Biochemist: Which surface of the target does this antibody Fv cover?

Structural biologist: It lies across the strands and adjoining loops of an MRH domain from the human cation-independent mannose-6-phosphate receptor. VH faces an acidic patch around a turn, and VL covers a largely hydrophobic stretch beside it. All structures and outcomes here are computed, not measured.

Biochemist: Here are the sequences, with each chain numbered sequentially rather than by an antibody scheme.

Target: KTCSLSGEQQDVSIDLTPLAQSGGSSYISDGKEYLFYLNVCGETEIQFCNKKQAAVCQVKKSDTSQVKAAGRYHNQTLRYSDGDLTLIYFGGDECSSGFQRMSVINFECNKTAGNDGKGTPVFTGEVDCTYFFTWDTEYACVK

Starting Fv: VH: QVQLQESGPGLVKPSETLSLTCTVSGFSISIYDWHWVRQAPGKGLEWLGVINYSRITNYNTPFTSRLTISVDTSKNQFSLKLSSVTAADTAVYYCARFSMRGKSHWGQGTLVTVSS VL: EIVLTQSPDFQSVTPKEKVTITCRASQSVEVFLHWYQQKPDQSPKLLIKHVAFLQSGIPSRFSGSGSGTDFTLTINSLEAEDAATYYCQQSFDERTTFGQGTKLEIK

Folding the sequences together gives this model.
Amino acid sequence: KTCSLSGEQQDVSIDLTPLAQSGGSSYISDGKEYLFYLNVCGETEIQFCNKKQAAVCQVKKSDTSQVKAAGRYHNQTLRYSDGDLTLIYFGGDECSSGFQRMSVINFECNKTAGNDGKGTPVFTGEVDCTYFFTWDTEYACVK
Amino acid sequence: QVQLQESGPGLVKPSETLSLTCTVSGFSISIYDWHWVRQAPGKGLEWLGVINYSRITNYNTPFTSRLTISVDTSKNQFSLKLSSVTAADTAVYYCARFSMRGKSHWGQGTLVTVSS
Amino acid sequence: EIVLTQSPDFQSVTPKEKVTITCRASQSVEVFLHWYQQKPDQSPKLLIKHVAFLQSGIPSRFSGSGSGTDFTLTINSLEAEDAATYYCQQSFDERTTFGQGTKLEIK
């Protein structure tokens, strides 16, 4: 249930497996002071993020040694509600406030998305170490 | 240009059934979640229930025995029926769409008075 | 059921002053907390979604903060038009709930 969502109780079939990145590849979102490296169906495999077990990895542009898990792969919820597909990665590295970093990915169905239909995640904002992204992709379209 | 509009009788007698319809324009209601909220005069907002995209309903606990929410996809409408009403059910009734993403669309509201 | 408790219930405020309204959730709603403004005889109007994101057309004097169970709406310099009732709402689950409301009046 970490990469797909289907079943009688949801009456929805979604499979995000085609979005998975491997072989050291990752999606990148520009967050002004930071770059975010994201994966679905697996951890980010970028060397900066090594040993973070992150699905979303935050790297400071001015100092690439400052790396935080902005949500860990094994701490996730995939949810479909009100026509919206949302993936939440939580349990990331702790902020100065004590809050564990988390990322909220808002998928949009787009059958003509670029990148061979996969699209790319776009950082849209942050609230108290919760990072928000939008991601237009054909793989968010309900079957 | 998404619009929600409530319609139905403004006056209902005690013990009868309050029946309202919300007409949605600007997009199809087929795959979304639809809510009813009410507000008694001078009081706060009270969530009544939702019918989700799979047509499963979830009602606020005090209303589970009296409330029915349903969808008519062919008319792009969803409806509220509240049985056995009393004066305590006098309120402005809103149809609405809410989402985890903070989407918020409200009808203009319709006052329903329960009086003999 | 997730209960949202606002404080204060009512506040009479002088224009240009800073106003703070709090919302406390009975269990964590993470960042899925929103703020509404409602003027008499009008539908509620969304001001802020996900704690801190102002909606289009909302003046910058409105701001929000918090996470988990404790949330704050701030109006930095109150204007006469801000006299209204304010509600918090959680969308953490589909059984959405509202706070009881905070009425602001102008002195």

Let's mark antibody residues VH or VL and leave target residues unprefixed. What does VH Y32R/K103R with VL A52S do?

Structural biologist: Predicted affinity rises. In CDR-H3, VH Lys103 forms a salt bridge with Asp84, whereas arginine also reaches Asp82 and Glu108. VH Arg32 sits more loosely on Asp82 and Gly83 than tyrosine, and VL Ser52 only grazes Val127. Arginine's broad charged group plausibly suits the acidic cluster, though no mutation is isolated. This mutant becomes the parent sequence.

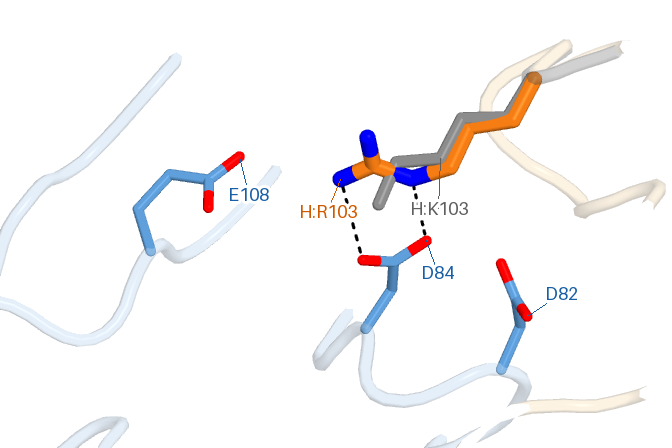
VH K103R with Asp82, Asp84 and Glu108, showing the old side chain in gray, the new in orange and target residues in blue. Only one of the repeated predictions is pictured each time, with dashes for its possible hydrogen bonds; the text goes by what most predictions agree on, which may be fewer bonds.

Biochemist: What about VH I56L/M100W with VL E30L?

Structural biologist: It is predicted to bind worse, so the parent sequence stays. VH Leu56 gains Glu8, VL Leu30 settles against Met102, and VH Trp100 touches Ile88 as well as Arg79. However, VH Arg103 loses Asp82, and VH Tyr53 loses its hydrogen bond to the Tyr80 backbone. The added bulk may disturb these polar contacts.

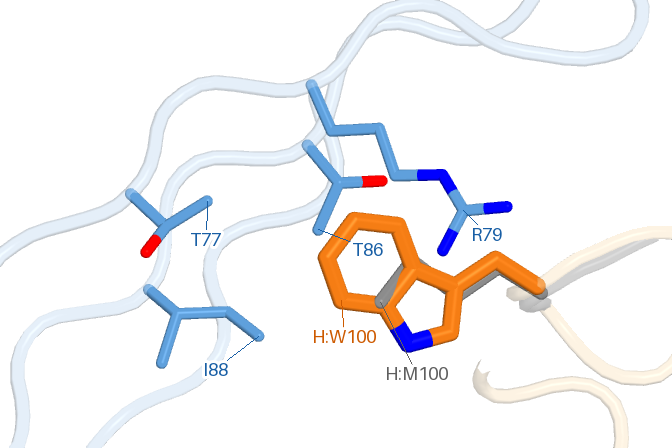
VH M100W with target Thr77, Arg79, Thr86 and Ile88.

Biochemist: And VL E30F alone?

Structural biologist: This mutant is predicted to bind better and becomes the parent sequence. The CDR-L1 glutamate hardly reaches Met102, while phenylalanine rests against both Met102 and Phe90. A ring probably suits that nonpolar patch better than a carboxylate, even though VH Arg103 lets go of Glu108.

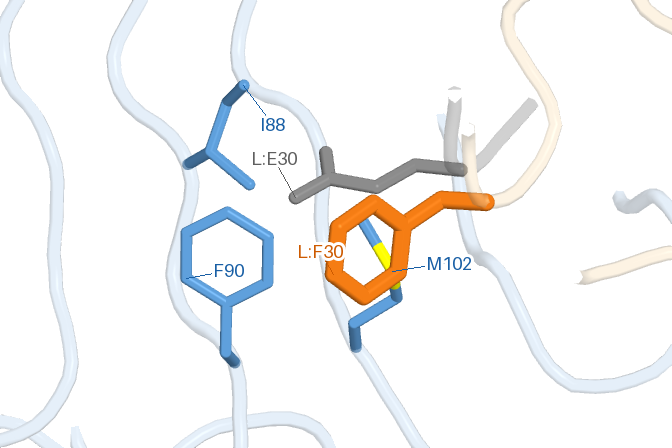
VL E30F with target Ile88, Phe90 and Met102.

Biochemist: How does VH R32K/Y53V/R97N fare?

Structural biologist: Predicted affinity holds level, and the mutations are dropped. VH Lys32 still touches Asp82, VH Val53 contacts Tyr80 without tyrosine's hydrogen bond, and VH Asn97 replaces a salt bridge to Asp82 with a hydrogen bond. A new bond from VH Ser54 to Gln10 may help compensate.

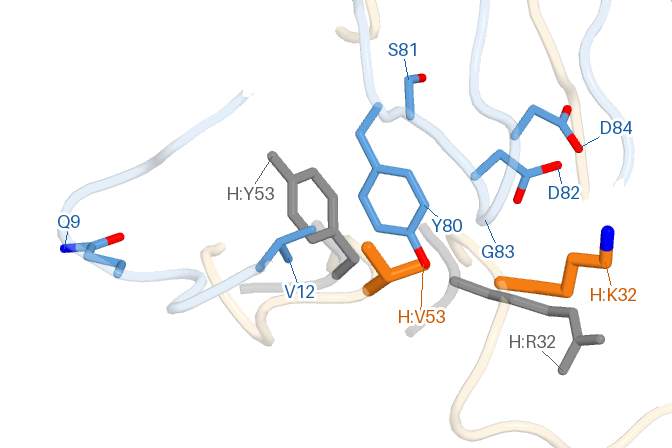
VH R32K/Y53V with target Gln9, Val12 and Tyr80 through Asp84.

Biochemist: What happens with VL Q55L/E94L?

Structural biologist: Predicted binding is about the same, so neither is kept. VL position 55 has no lasting target contact either way, and VL Leu94 merely brushes Gln9, Arg79 and Ser81, which the glutamate does not engage.

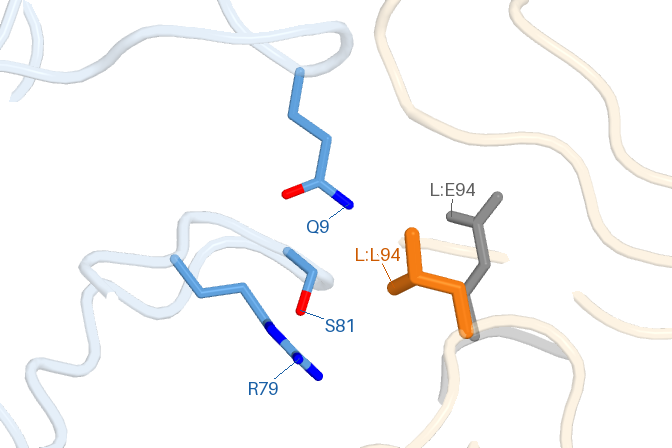
VL E94L with target Gln9, Arg79 and Ser81.

Biochemist: And VL E94L by itself?

Structural biologist: Predicted affinity hardly moves, and the parent sequence stands. Here neither side chain holds on to the target, suggesting that this CDR-L3 position is peripheral.

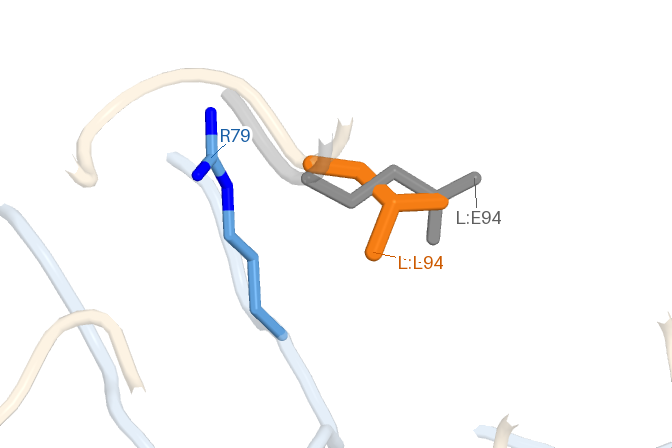
VL E94L with target Arg79.

Biochemist: What does VH N52D do?

Structural biologist: It leaves predicted binding essentially unchanged and is set aside. Neither asparagine nor aspartate at this CDR-H2 position contacts the target consistently, so the new charge has no evident partner.

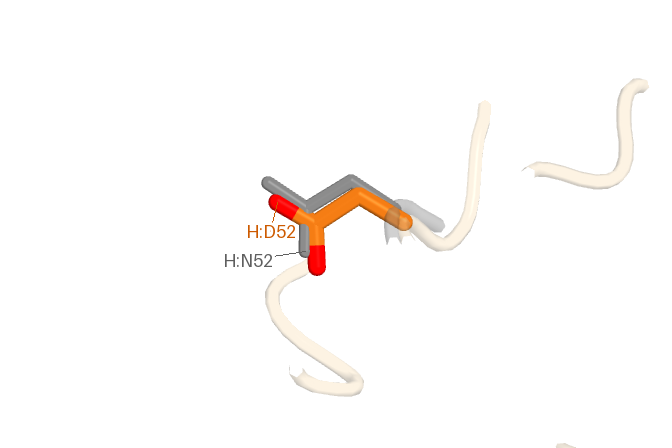
VH N52D, with no target residue near enough to draw.

Biochemist: How about VH I31G/R101Q?

Structural biologist: Predicted affinity falls, and the mutant is discarded. VH Arg101 forms salt bridges with Asp84 and Glu108 and hydrogen bonds with Asn106 and the backbones of Leu85 and Phe107. Glutamine bonds to Thr86 and Asn106 but, being shorter and neutral, loses the bridges and backbone bonds. VH Gly31 also gives up isoleucine's backbone bond to Gly83, and the pose shifts. Either mutation could contribute.

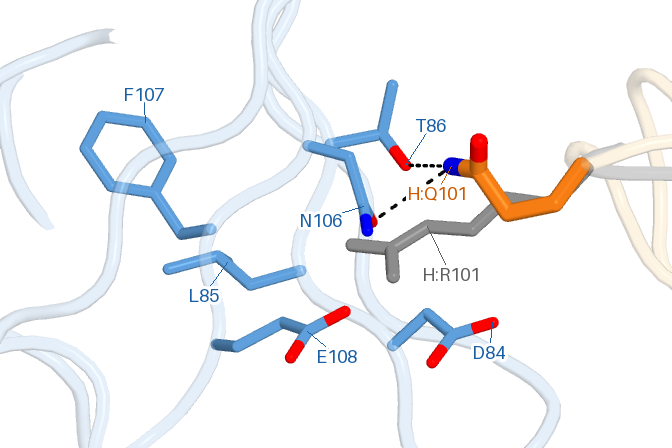
VH R101Q with target Asp84, Leu85, Thr86, Asn106, Phe107 and Glu108.

Biochemist: And VH S99K/M100Q with VL S52W?

Structural biologist: That mutant is predicted to bind far worse and is dropped. VH Lys99 loosens serine's contact with Asp82. VH Gln100 exchanges methionine's packing against Arg79 and Ile88 for hydrogen bonds to Arg79 and Ser81. VL Trp52 spreads over Val127, Asp128, Thr130 and Phe132, where serine only skims Val127. The Fv shifts and loses the Gly83 backbone bond, so the new contacts seem to cost the original fit.

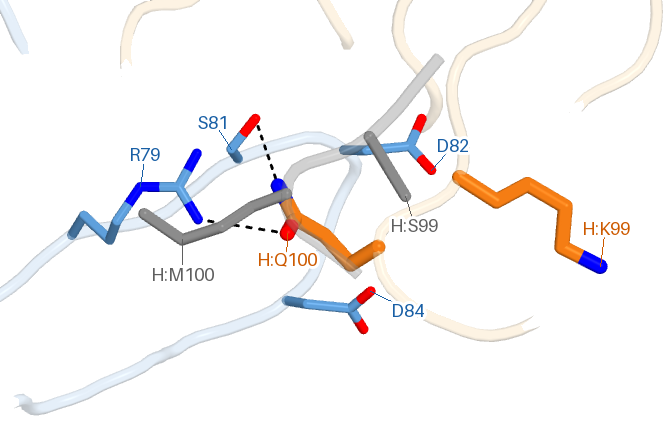
VH S99K/M100Q with target Arg79, Ser81, Asp82 and Asp84, the old binder overlaid on the new pose.

Biochemist: What if VH N52D is paired with VL Q55L?

Structural biologist: No real change in affinity is predicted, and the parent sequence remains. VH Asp52 now just reaches Gln9, while VL position 55 still has no stable partner on the target.

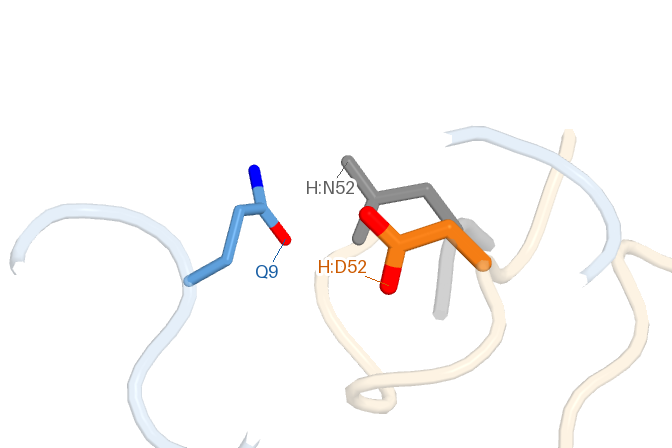
VH N52D with target Gln9.

Biochemist: And VH F98L with VL E94L?

Structural biologist: Predicted affinity stays level, so this pair is not kept. Leucine removes the faint contact of VH Phe98 with Asp82, and VL position 94 remains disengaged.

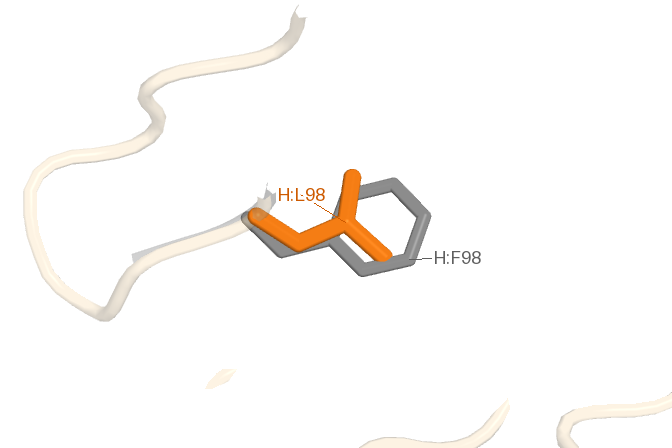
VH F98L, with no target residue near enough to draw.

Biochemist: What comes of VH D33G with VL H50F/V51F?

Structural biologist: Predicted affinity falls sharply, and the parent sequence stays. Despite their like charges, VH Asp33 nestles against Asp82 and bonds to its backbone; glycine retains only the bond made by its own backbone. The VL phenylalanines keep the old partners, Phe132 and Val127, but the pose moves and the Gly83 bond goes. Losing the aspartate, crowding in VL, or both could be responsible.

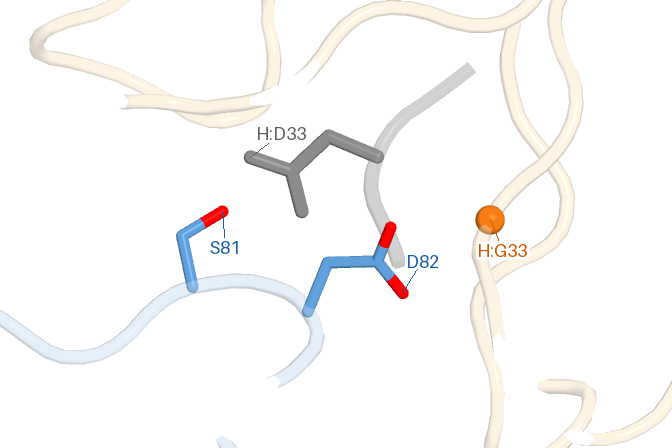
VH D33G with target Ser81 and Asp82.

Biochemist: How does VH M100I compare?

Structural biologist: It is predicted to bind about equally well, and methionine stays. Isoleucine keeps the contact with Arg79 but not Ile88, which suggests that this position need not reach Ile88.

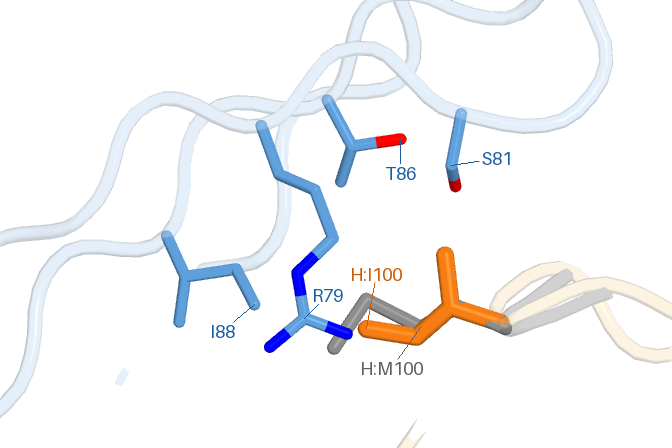
VH M100I with target Arg79, Ser81, Thr86 and Ile88.

Biochemist: And VH R32S?

Structural biologist: Predicted affinity is much the same, so arginine remains. It leans on Asp82, which serine scarcely reaches, yet its charge appears dispensable. New CDR-H2 hydrogen bonds to Gln10 and Asp11 may offset the loss.

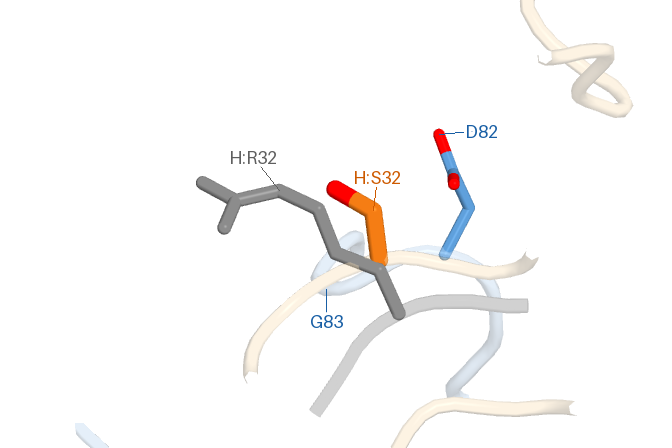
VH R32S with target Asp82 and Gly83.

Biochemist: What about VL F32Y?

Structural biologist: Predicted affinity falls steeply, and phenylalanine is retained. Both rings lie against Ile88, but with tyrosine, VH Met100 loses Ile88, VL Phe30 loses Phe90 and VL His50 loses Phe132. The hydroxyl is probably hard to accommodate on this nonpolar surface and unsettles the surrounding packing.

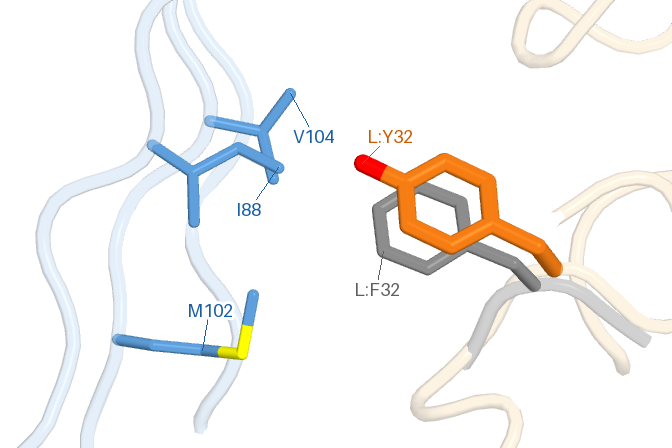
VL F32Y with target Ile88, Met102 and Val104.

Biochemist: And VH F98L with VL Q55L?

Structural biologist: Predicted affinity rises slightly, making this the parent sequence. The light touch of VH Phe98 on Asp82 disappears and neither leucine engages the target, so the contacts don't explain the gain. Both mutations also occur in neutral mutants, which argues for caution.

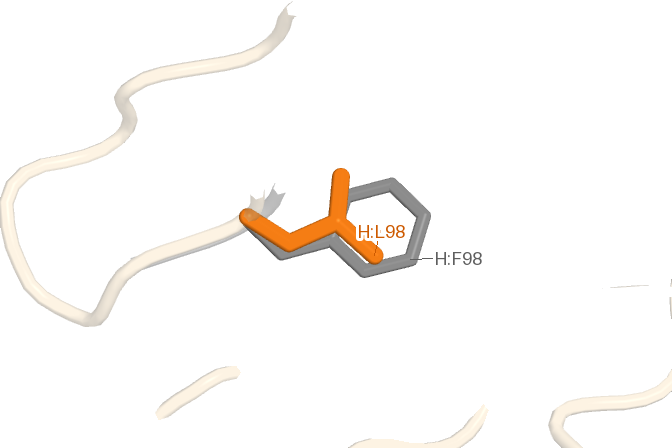
VH F98L, with no target residue close enough to show.

Biochemist: What does VH R55L/I56S with VL F92D do?

Structural biologist: It is predicted to bind far worse and is not kept. VL Asp92 retains a backbone bond to Arg79 and adds a salt bridge to it, but loses phenylalanine's contact with Phe90. VL Phe30 leaves Phe90 too. VH Leu55 sits closer to Gln9 and Gln10 than arginine, while VH Ser56 loses isoleucine's faint contacts with Glu8 and Gln9. Breaking the aromatic cluster is a plausible cause, though the VH mutations may share the blame.

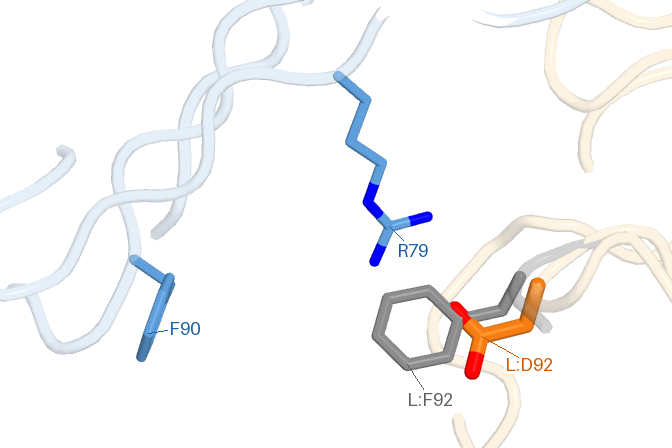
VL F92D with target Arg79 and Phe90.

Biochemist: Which design is best overall?

Structural biologist: The one carrying VH Y32R/F98L/K103R and VL E30F/A52S/Q55L. It is predicted to bind far better than the starting Fv, with a confidently modelled interface.

Final Fv: VH: QVQLQESGPGLVKPSETLSLTCTVSGFSISIRDWHWVRQAPGKGLEWLGVINYSRITNYNTPFTSRLTISVDTSKNQFSLKLSSVTAADTAVYYCARLSMRGRSHWGQGTLVTVSS VL: EIVLTQSPDFQSVTPKEKVTITCRASQSVFVFLHWYQQKPDQSPKLLIKHVSFLLSGIPSRFSGSGSGTDFTLTINSLEAEDAATYYCQQSFDERTTFGQGTKLEIK

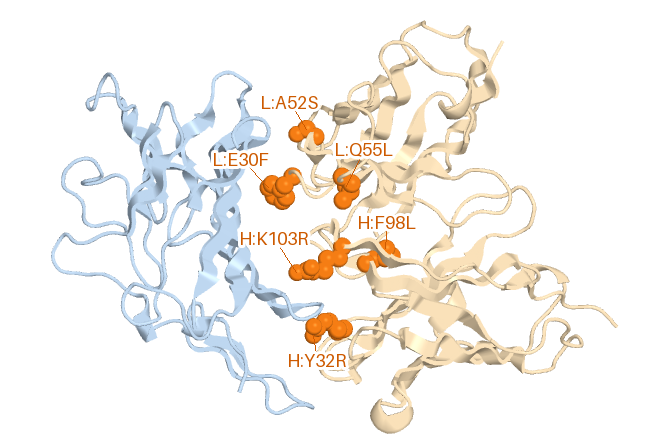
The final complex, with the target pale blue, the binder pale orange and side chains that differ from the start as orange spheres.

Biochemist: So what does this target want from a binder?

Structural biologist: In VH, the predictions favor arginines at 101 and 103 facing the acidic patch of Asp82, Asp84 and Glu108. VH Asp33 and the VH Ile31 backbone hold the turn at Asp82 and Gly83, and methionine or isoleucine suits VH position 100. VH positions 32 and 52 and VL position 94 appear tolerant.

In VL, they favor phenylalanines at 30 and 32 against Ile88, Phe90, Met102 and Val104, the preferences best supported by single mutations. VL Phe92 joins that cluster, while VL Val31, His50, Val51 and Phe53 cover the surface around Val127 and Phe132.

They argue most clearly against a hydroxyl on the ring of VL Phe32. Less certainly, since those mutations come in groups, they disfavor removing VH Arg101 or Asp33, putting an acid at VL position 92, and adding bulk at VL positions 50 to 52.